Reading a nanobody interface with ClpS

A lysine on one helix of the target, the ATP-dependent Clp protease adapter protein ClpS, met the starting nanobody in two ways: it formed a hydrogen bond with the binder's backbone, and it lay against the binder's aliphatic side chains. Nearby, the target presented methionine, leucine, threonine and glutamate, a mixture of nonpolar, polar and charged surface.

Target sequence: MHASSQIRLTFNQDHPAEHEDDSSGIAVQESKPALQAPPMYKVVLFNDDYTPMDFVVEVLETFFGMNRELATKIMLTVHTEGRAVCGVYTRDIAETKAMQVNQYARESQHPLLCEIEKDG

Starting nanobody (VHH, 117 residues): QLQLVESGGGLVQAGGSLRLSCTASGSASLMGWFRQGPGKEREFVAVIKVKKPNTYYVDSVKGRFTISRDNAKNTLYLQMNSLKSEDTAVYYCAALERRNSDLDIYWGKGTRVTVSS

Backbone model:
């Protein structure tokens, strides 16, 4: 049911295209693309020695819509690699998710840390 | 593609012990066991790093289950002690391979463990 909200789906049109030649009249040429797709941000969880594995799985299911198998893969990646990307979103969404995760972790008395990083 | 063959499942009384085995046709960075109880989703049980044998367990089995690996036979084991009825499940051997930033899981066919009271 998330299809419409998935950032990766938005847009993408894509091109970059365009150009620019950069040798001449730049100020104006094509509107558009704007500048392409907006910048995207990874939402990242970091390992610590105190947050229970089951809590991490719960966080991933609750805030990132993961099923149990995917949540477990990400949790294991956090433990074995020190960090894992939970999803990629526009900045506003990524910030909201990181804030929600950190708030839930602190209310549950765990030091789990979630931050965002620019993707690309 | 990596092939995984489990064995060792069966019926056992609560408090008893059982050892599962999984023979692999190759290796992966992590190998482990998952289980699926009646009406539940498949859940993580234990995993071991193949080259540096750190082990990780779900909290509900710590102290009762031990994961280990015999490198020469390329065989993964799960020793299950002090079994409880809630351990009843199909147990799946899994190999987990890091591919870029992703973690691919390859599953065995599963072996059934039933713990009776």
């Amino acid at each position: 049911m998330h299809a419409s909200s998935q950032i990766r789906l938005t847009f993408n049109q894509d091109h970059p295209a365009e150009h620019e030649d950069d040798s001449s009249g730049i100020a104006v040429q094509e509107s558009k693309p704007a500048l392409q797709a907006p910048p995207m941000y990874k939402v990242v969880l970091f390992n610590d020695d105190y947050t229970p594995m089951d809590f991490v799985v719960e966080v991933l299911e609750t805030f990132f819509g993961m099923n149990r198998e995917l949540a477990t893969k990400i949790m294991l990646t956090v433990h074995t690699e020190g960090r894992a990307v939970c999803g990629v979103y526009t900045r506003d969404i990524a910030e909201t998710k990181a804030m929600q995760v950190n708030q839930y972790a602190r209310e549950s008395q765990h030091p789990l840390l979630c931050e965002i990083e620019k993707d690309g | 593609q990596l092939q995984l063959v489990e064995s060792g499942g069966g019926l056992v009384q609560a408090g008893g012990s059982l050892r599962l085995s999984c023979t692999a046709s190759g290796s992966a960075s992590l190998m482990g066991w998952f289980r699926q109880g009646p009406g539940k989703e498949r859940e993580f049980v234990a995993v071991i790093k193949v080259k540096k044998p750190n082990t990780y367990y779900v909290d509900s089995v710590k102290g009762r289950f031990t994961i280990s690996r015999d490198n020469a036979k390329n065989t993964l084991y799960l020793q299950m002690n002090s079994l409880k009825s809630e351990d009843t499940a199909v147990y799946y051997c899994a190999a987990l391979e890091r591919r870029n930033s992703d973690l691919d899981i390859y599953w065995g066919k599963g072996t059934r463990v039933t713990v009776s009271s």

Every structure and every change in binding described here was predicted, and none was measured. Residues are numbered sequentially along each chain, not by an antibody scheme.

In the starting model, binder Leu103 and Ile105 of CDR3 rested on that lysine, target Lys73, and binder Arg98 formed a salt bridge with target Glu81. Binder Leu30, Lys49 and Tyr56 gathered around target Thr80, while the framework residue Phe44 covered target Met53 and Leu76. Each trial edited the best design so far, called the working design, and was compared with it.

Trial 1. Mutant: N54K in CDR2 with D104E in CDR3; predicted classification: affinity-enhancing. Neither position held a steady contact with the target before or after, so the contacts did not explain the gain, and neither edit could be credited alone. Both were carried forward.

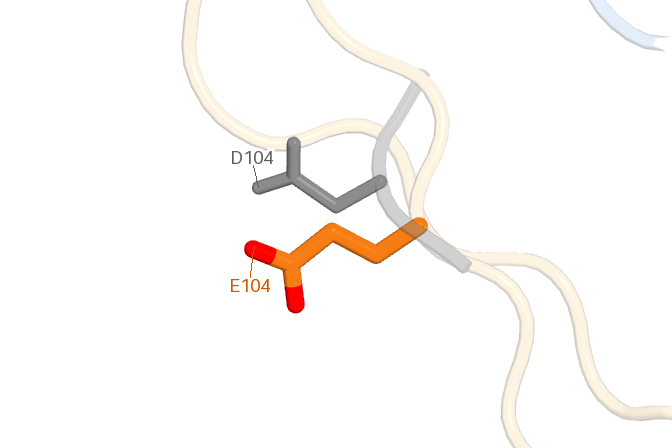
The D104E edit, with the old side chain in gray and the new one in orange; target residues are blue in the close-ups, but none is near enough to be drawn here. Only one of the repeated predictions is pictured each time, with dashes for its possible hydrogen bonds; the text follows the consensus of the predictions, so the two can differ.

Trial 2. The predicted outcome of L103I for engagement of the target was a loss. The backbone hydrogen bond to target Lys73 survived, but the side chain left that lysine for target Glu81, and binder Phe44 lost touch with target Met75. Isoleucine branches closer to the backbone than leucine does, a shape that may have fitted this spot less well. Leu103 stayed.

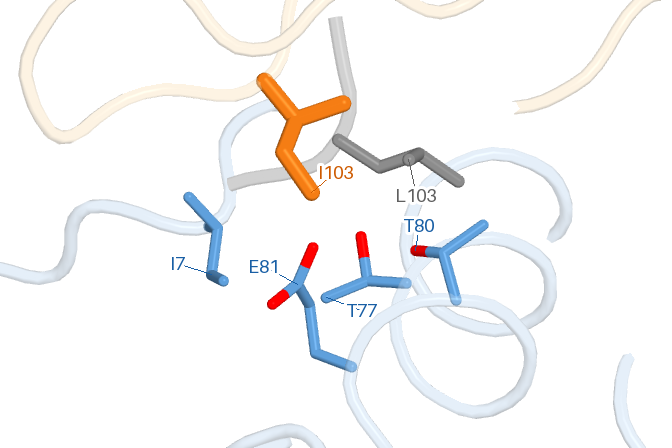
L103I beside target Ile7, Thr77, Thr80 and Glu81, with the old binder laid onto the new pose.

Trial 3. With K49N and L103E in place, the target was predicted to be engaged far worse than by the working design. Binder Lys49, in CDR2, had donated a hydrogen bond to the backbone of target Thr80, and binder Leu103 had leaned on target Lys73. The variant could not be placed reliably. A carboxylate near target Glu81 might have been repelled, but the effects of the two edits could not be separated. Both were dropped.

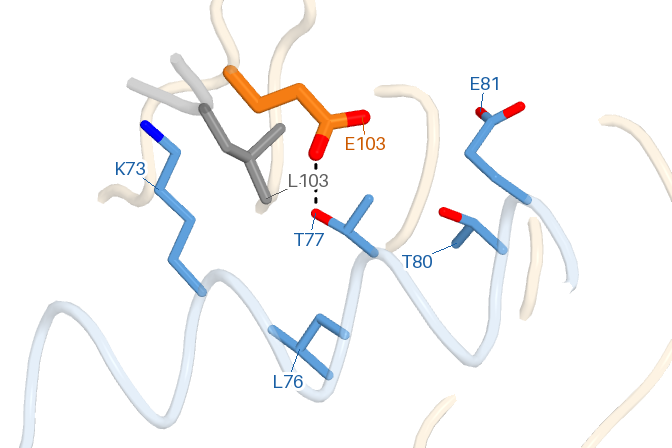
L103E with target Lys73, Leu76, Thr77, Thr80 and Glu81.

Trial 4. The CDR1 edit L30K was classified by prediction as strongly affinity-reducing. The lysine still touched target Thr80 and added a salt bridge with target Glu81, while binder Arg98 lost its hydrogen bond to target Thr77. The new ion pair perhaps failed to repay that loss and the cost of stripping water from a charge. Leu30 was retained.

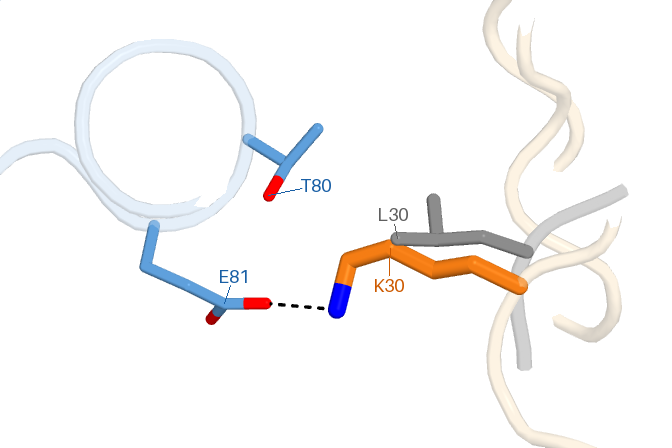
L30K next to target Thr80 and Glu81.

Trial 5. For L103F, the computed outcome was a large improvement in engagement. Phenylalanine kept the backbone hydrogen bond to target Lys73 and laid its ring across target Thr77, Thr80 and Glu81. The pose shifted: binder Leu30 moved from target Thr80 to Leu76, and binder Phe34 took over target Met75 and Leu76 from binder Phe44. A broad, flat ring probably covered this stretch of helix better than a branched chain could, although the repacking may have contributed too. The edit joined the working design.

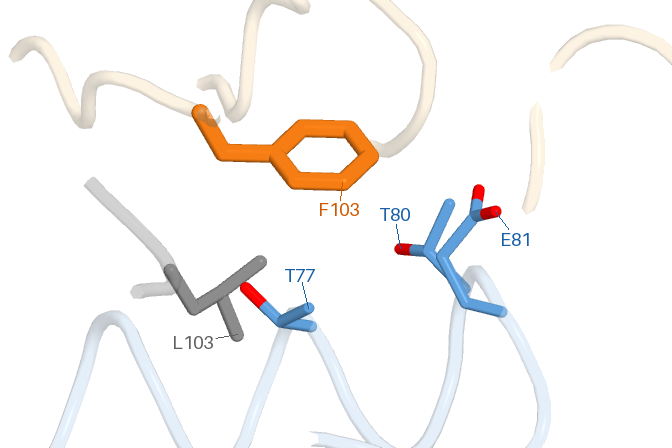
L103F with target Thr77, Thr80 and Glu81, the old binder being laid onto the new pose.

Trial 6. With K49N alone in place, modelled engagement fell far below that of the working design. Binder Lys49 had by now been hydrogen bonding to the backbone of target His79, whereas asparagine found no stable partner. The pose moved, returning binder Leu30 to target Thr80 and taking binder Phe34 off target Met75 and Leu76. In this design, lysine's reach seemed to help hold the arrangement together, and it was kept.

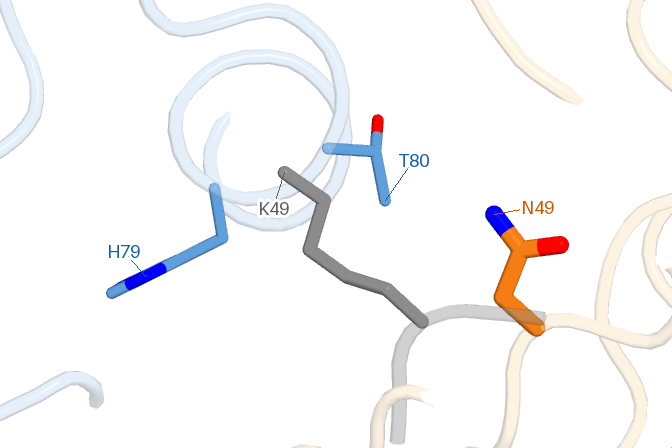
K49N near target His79 and Thr80.

Trial 7. Mutant: I105E; predicted classification: strongly affinity-reducing. Isoleucine had rested against target Lys73, and the glutamate variant gave no dependable pose. An acid beside a lysine can look attractive, but much of a lysine side chain is hydrocarbon, and this position plausibly needed nonpolar contact. The edit was discarded.

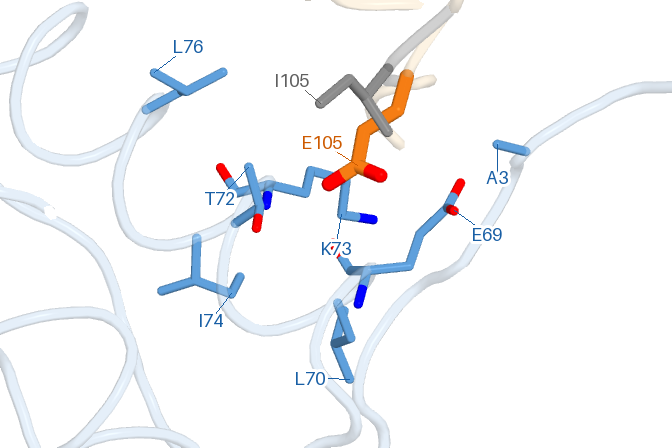
I105E, laid onto the earlier design's pose, among target residues including Glu69, Thr72, Lys73 and Leu76.

Trial 8. The expected outcome of R98I together with F103L was a large loss of engagement. These CDR3 edits removed both the charge that paired with target Glu81 and the ring that covered target Thr77, Thr80 and Glu81, and the resulting pose was uncertain. Trial 5 had already favored phenylalanine over leucine, so the arginine's own share remained unknown. Neither edit was kept.

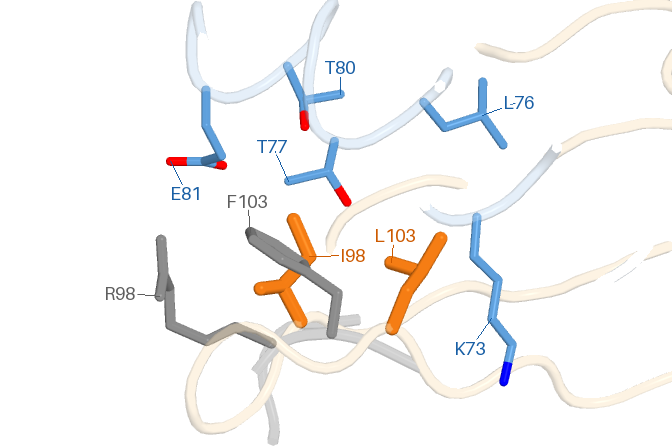
F103L and R98I with target Lys73, Leu76, Thr77, Thr80 and Glu81.

Trial 9. Carrying I105F, the binder was predicted to engage the target far worse than the working design did. Where isoleucine had touched only target Lys73, the ring also reached Glu69, Thr72 and Leu76, and binder Lys49 gained packing against target His79. These added contacts did not account for the loss, though the ring may have been too bulky or rigid to sit comfortably. Ile105 remained.

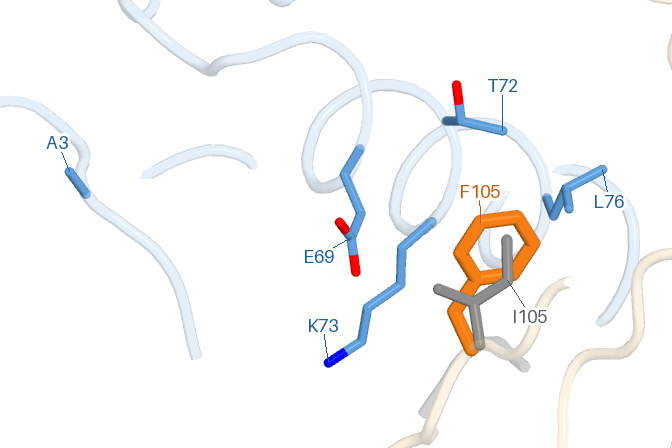
I105F with target Ala3, Glu69, Thr72, Lys73 and Leu76.

Trial 10. The pair L30N and D102S was classified as strongly affinity-reducing in the prediction. Binder Leu30 had lain against target Leu76, and binder Asp102, in CDR3, against Gln6 near the target's amino terminus. No trustworthy placement emerged for the variant. Losing a nonpolar contact at position 30 would be consistent with trial 4, but D102S could also have mattered. Both edits were set aside.

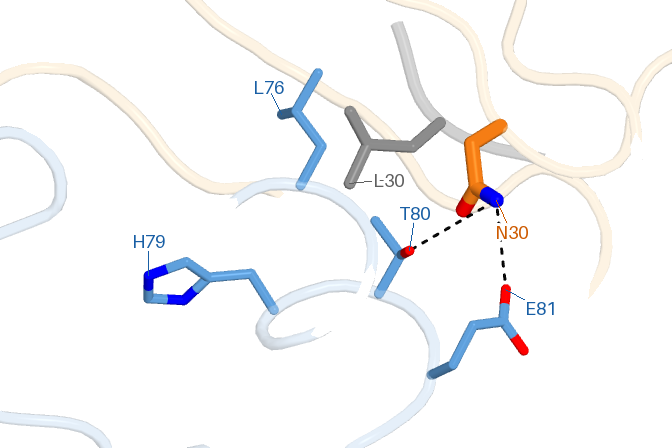
L30N with target Leu76, His79, Thr80 and Glu81.

Trial 11. The modelled outcome of I105N for engagement was a large loss. Once the isoleucine that lay on target Lys73 was replaced, the binder could not be positioned with confidence. Asparagine is uncharged and not much smaller, which suggested that polarity, even without glutamate's charge, was unwelcome here. The working design was unchanged.

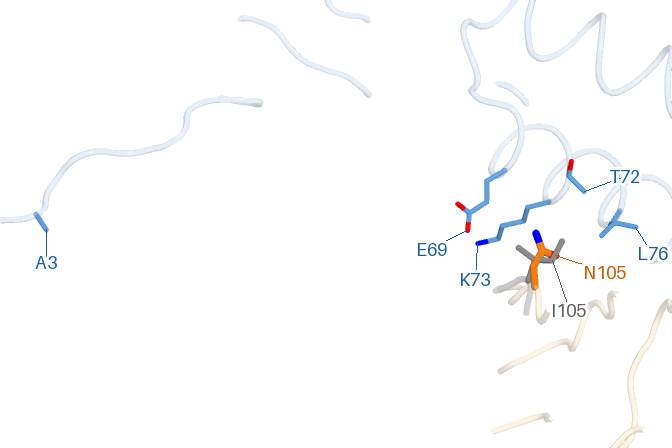
I105N beside target Ala3, Glu69, Thr72, Lys73 and Leu76.

Trial 12. With I105L in place, the target was predicted to be engaged better than by the working design. Leucine kept the contact with target Lys73 and extended to Thr72 and Leu76, although binder Glu41 lost a salt bridge with target Arg68. Moving the branch one carbon outward apparently let the side chain spread over the helix without the bulk of phenylalanine. The edit was carried forward.

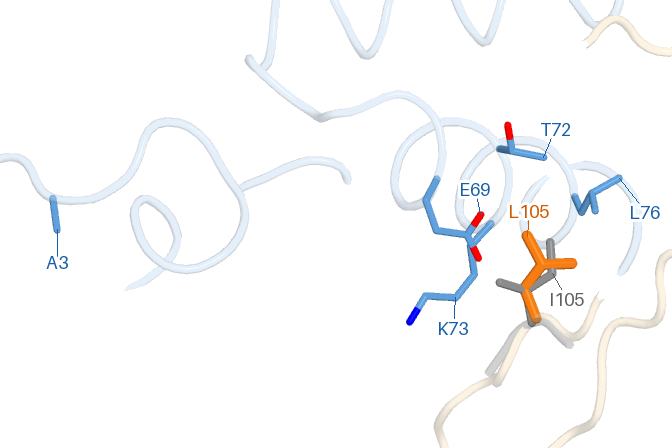
I105L with target Ala3, Glu69, Thr72, Lys73 and Leu76.

Trial 13. Mutant: K49Q with L105N; computed classification: strongly affinity-reducing. Binder Lys49 had only grazed target His79 and Thr80, whereas binder Leu105 had covered target Thr72, Lys73 and Leu76. The variant had no reliable pose. Trial 11 made asparagine at 105 the likelier cause, but K49Q was not tested alone. Neither edit was adopted.

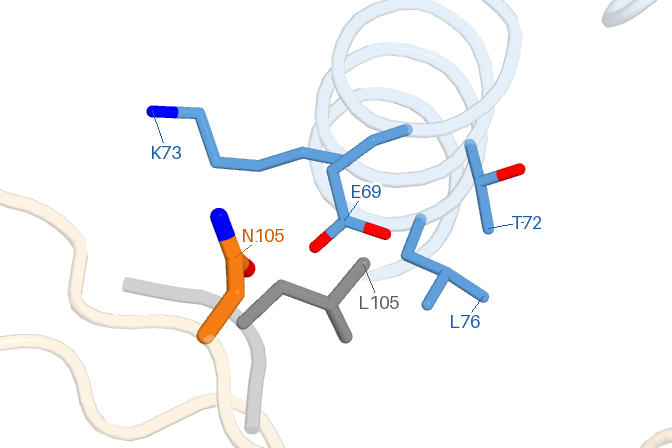
L105N, laid onto the earlier design's pose, with target Glu69, Thr72, Lys73 and Leu76.

Trial 14. The predicted outcome of L105V was a loss of engagement. Valine still met target Lys73 and Leu76 but no longer Thr72. Binder Leu30 came off target Leu76, and binder Phe103 off target Thr80. In exchange, binder Glu41 regained its salt bridge with target Arg68, and binder Leu96 reached target Thr80. Valine seemed to offer suitable chemistry with too little length, and Leu105 stayed.

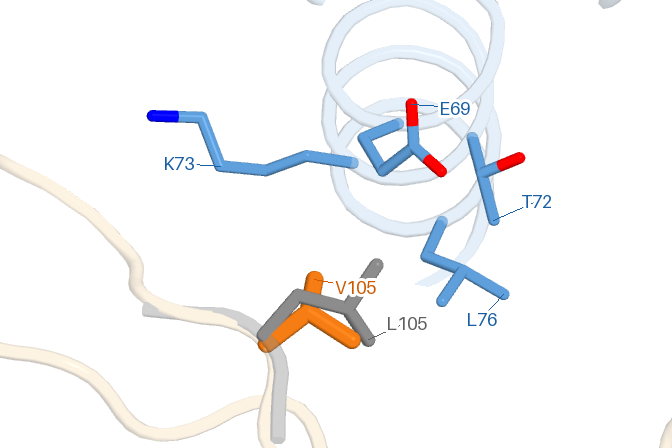
L105V beside target Glu69, Thr72, Lys73 and Leu76.

Trial 15. With K49N made again, now alongside Leu105, the target was engaged about as well as by the working design, according to the prediction. Lysine and asparagine alike only brushed target His79 and Thr80. Binder Val47 moved from target Met53 to His79, and binder Tyr56 gained a hydrogen bond to the backbone of target Thr51. Unlike in trial 6, the lysine had no hydrogen bond to lose, which may explain why the same edit was now tolerated. Lys49 was retained.

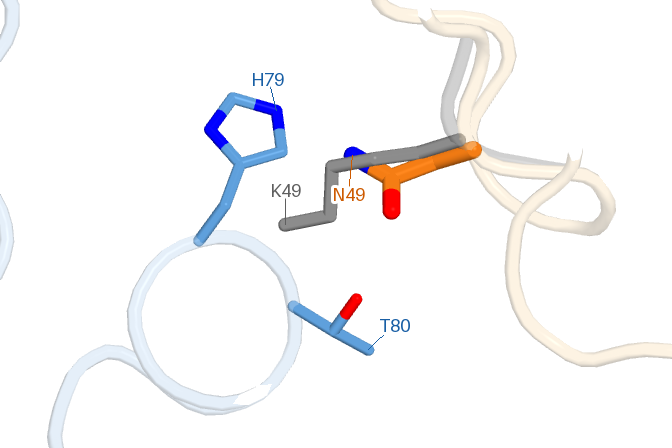
K49N with target His79 and Thr80.

Trial 16. The CDR2 edit K51R was classified by prediction as affinity-neutral. Neither side chain made a lasting contact with the target, and the positive charge was conserved, so the interface presumably changed little. The edit was not taken up.

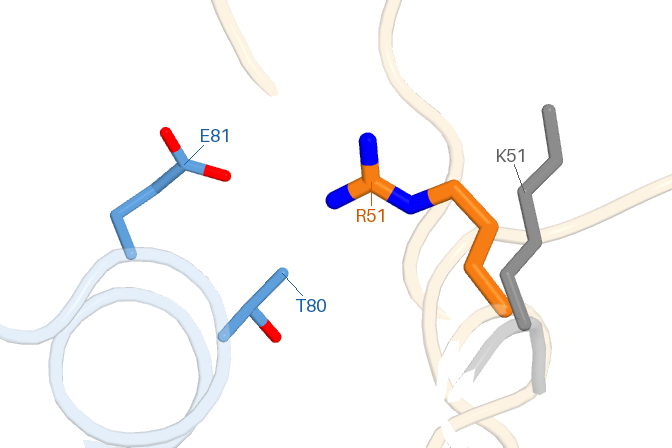
K51R with target Thr80 and Glu81.

The best design overall came from trial 12 and carried N54K, L103F, D104E and I105L. It was predicted to bind far better than the starting nanobody, and its interface was modelled with confidence.

Final sequence: QLQLVESGGGLVQAGGSLRLSCTASGSASLMGWFRQGPGKEREFVAVIKVKKPKTYYVDSVKGRFTISRDNAKNTLYLQMNSLKSEDTAVYYCAALERRNSDFELYWGKGTRVTVSS

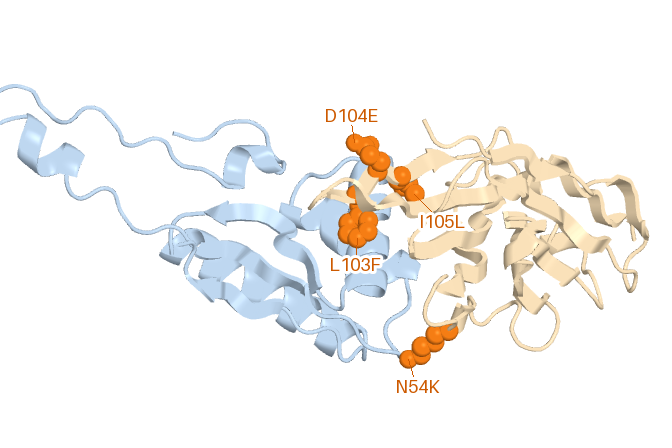
The whole final complex, with the target in pale blue, the binder in pale orange and the side chains that differ from the start as orange spheres.

The predictions favored a binder that covered the target's helix from Thr72 to Glu81 with well-fitted nonpolar side chains. Binder position 103 did best with an aromatic ring over target Thr77, Thr80 and Glu81, its backbone bonded to target Lys73. Position 105 did best with leucine against target Thr72, Lys73 and Leu76, and position 30 favored leucine over lysine. Lysine at binder position 49 appeared to matter when it reached the target's backbone.

Other contacts in the final model were not tested individually. Binder Phe34 and Phe44 covered target Met75 and Met53, respectively, and binder Tyr56 and Trp107 formed hydrogen bonds with target Asp49 and Glu69. Binder Lys54 and Arg98 supplied positive charge opposite target Asp49 and Glu81.

The predictions argued against isoleucine at binder position 103 and against polar, acidic, aromatic or shortened side chains at 105. They also argued against trading a nonpolar contact for a possible salt bridge. On this surface, they favored side chains of suitable shape and polarity over those that merely touched more of the target.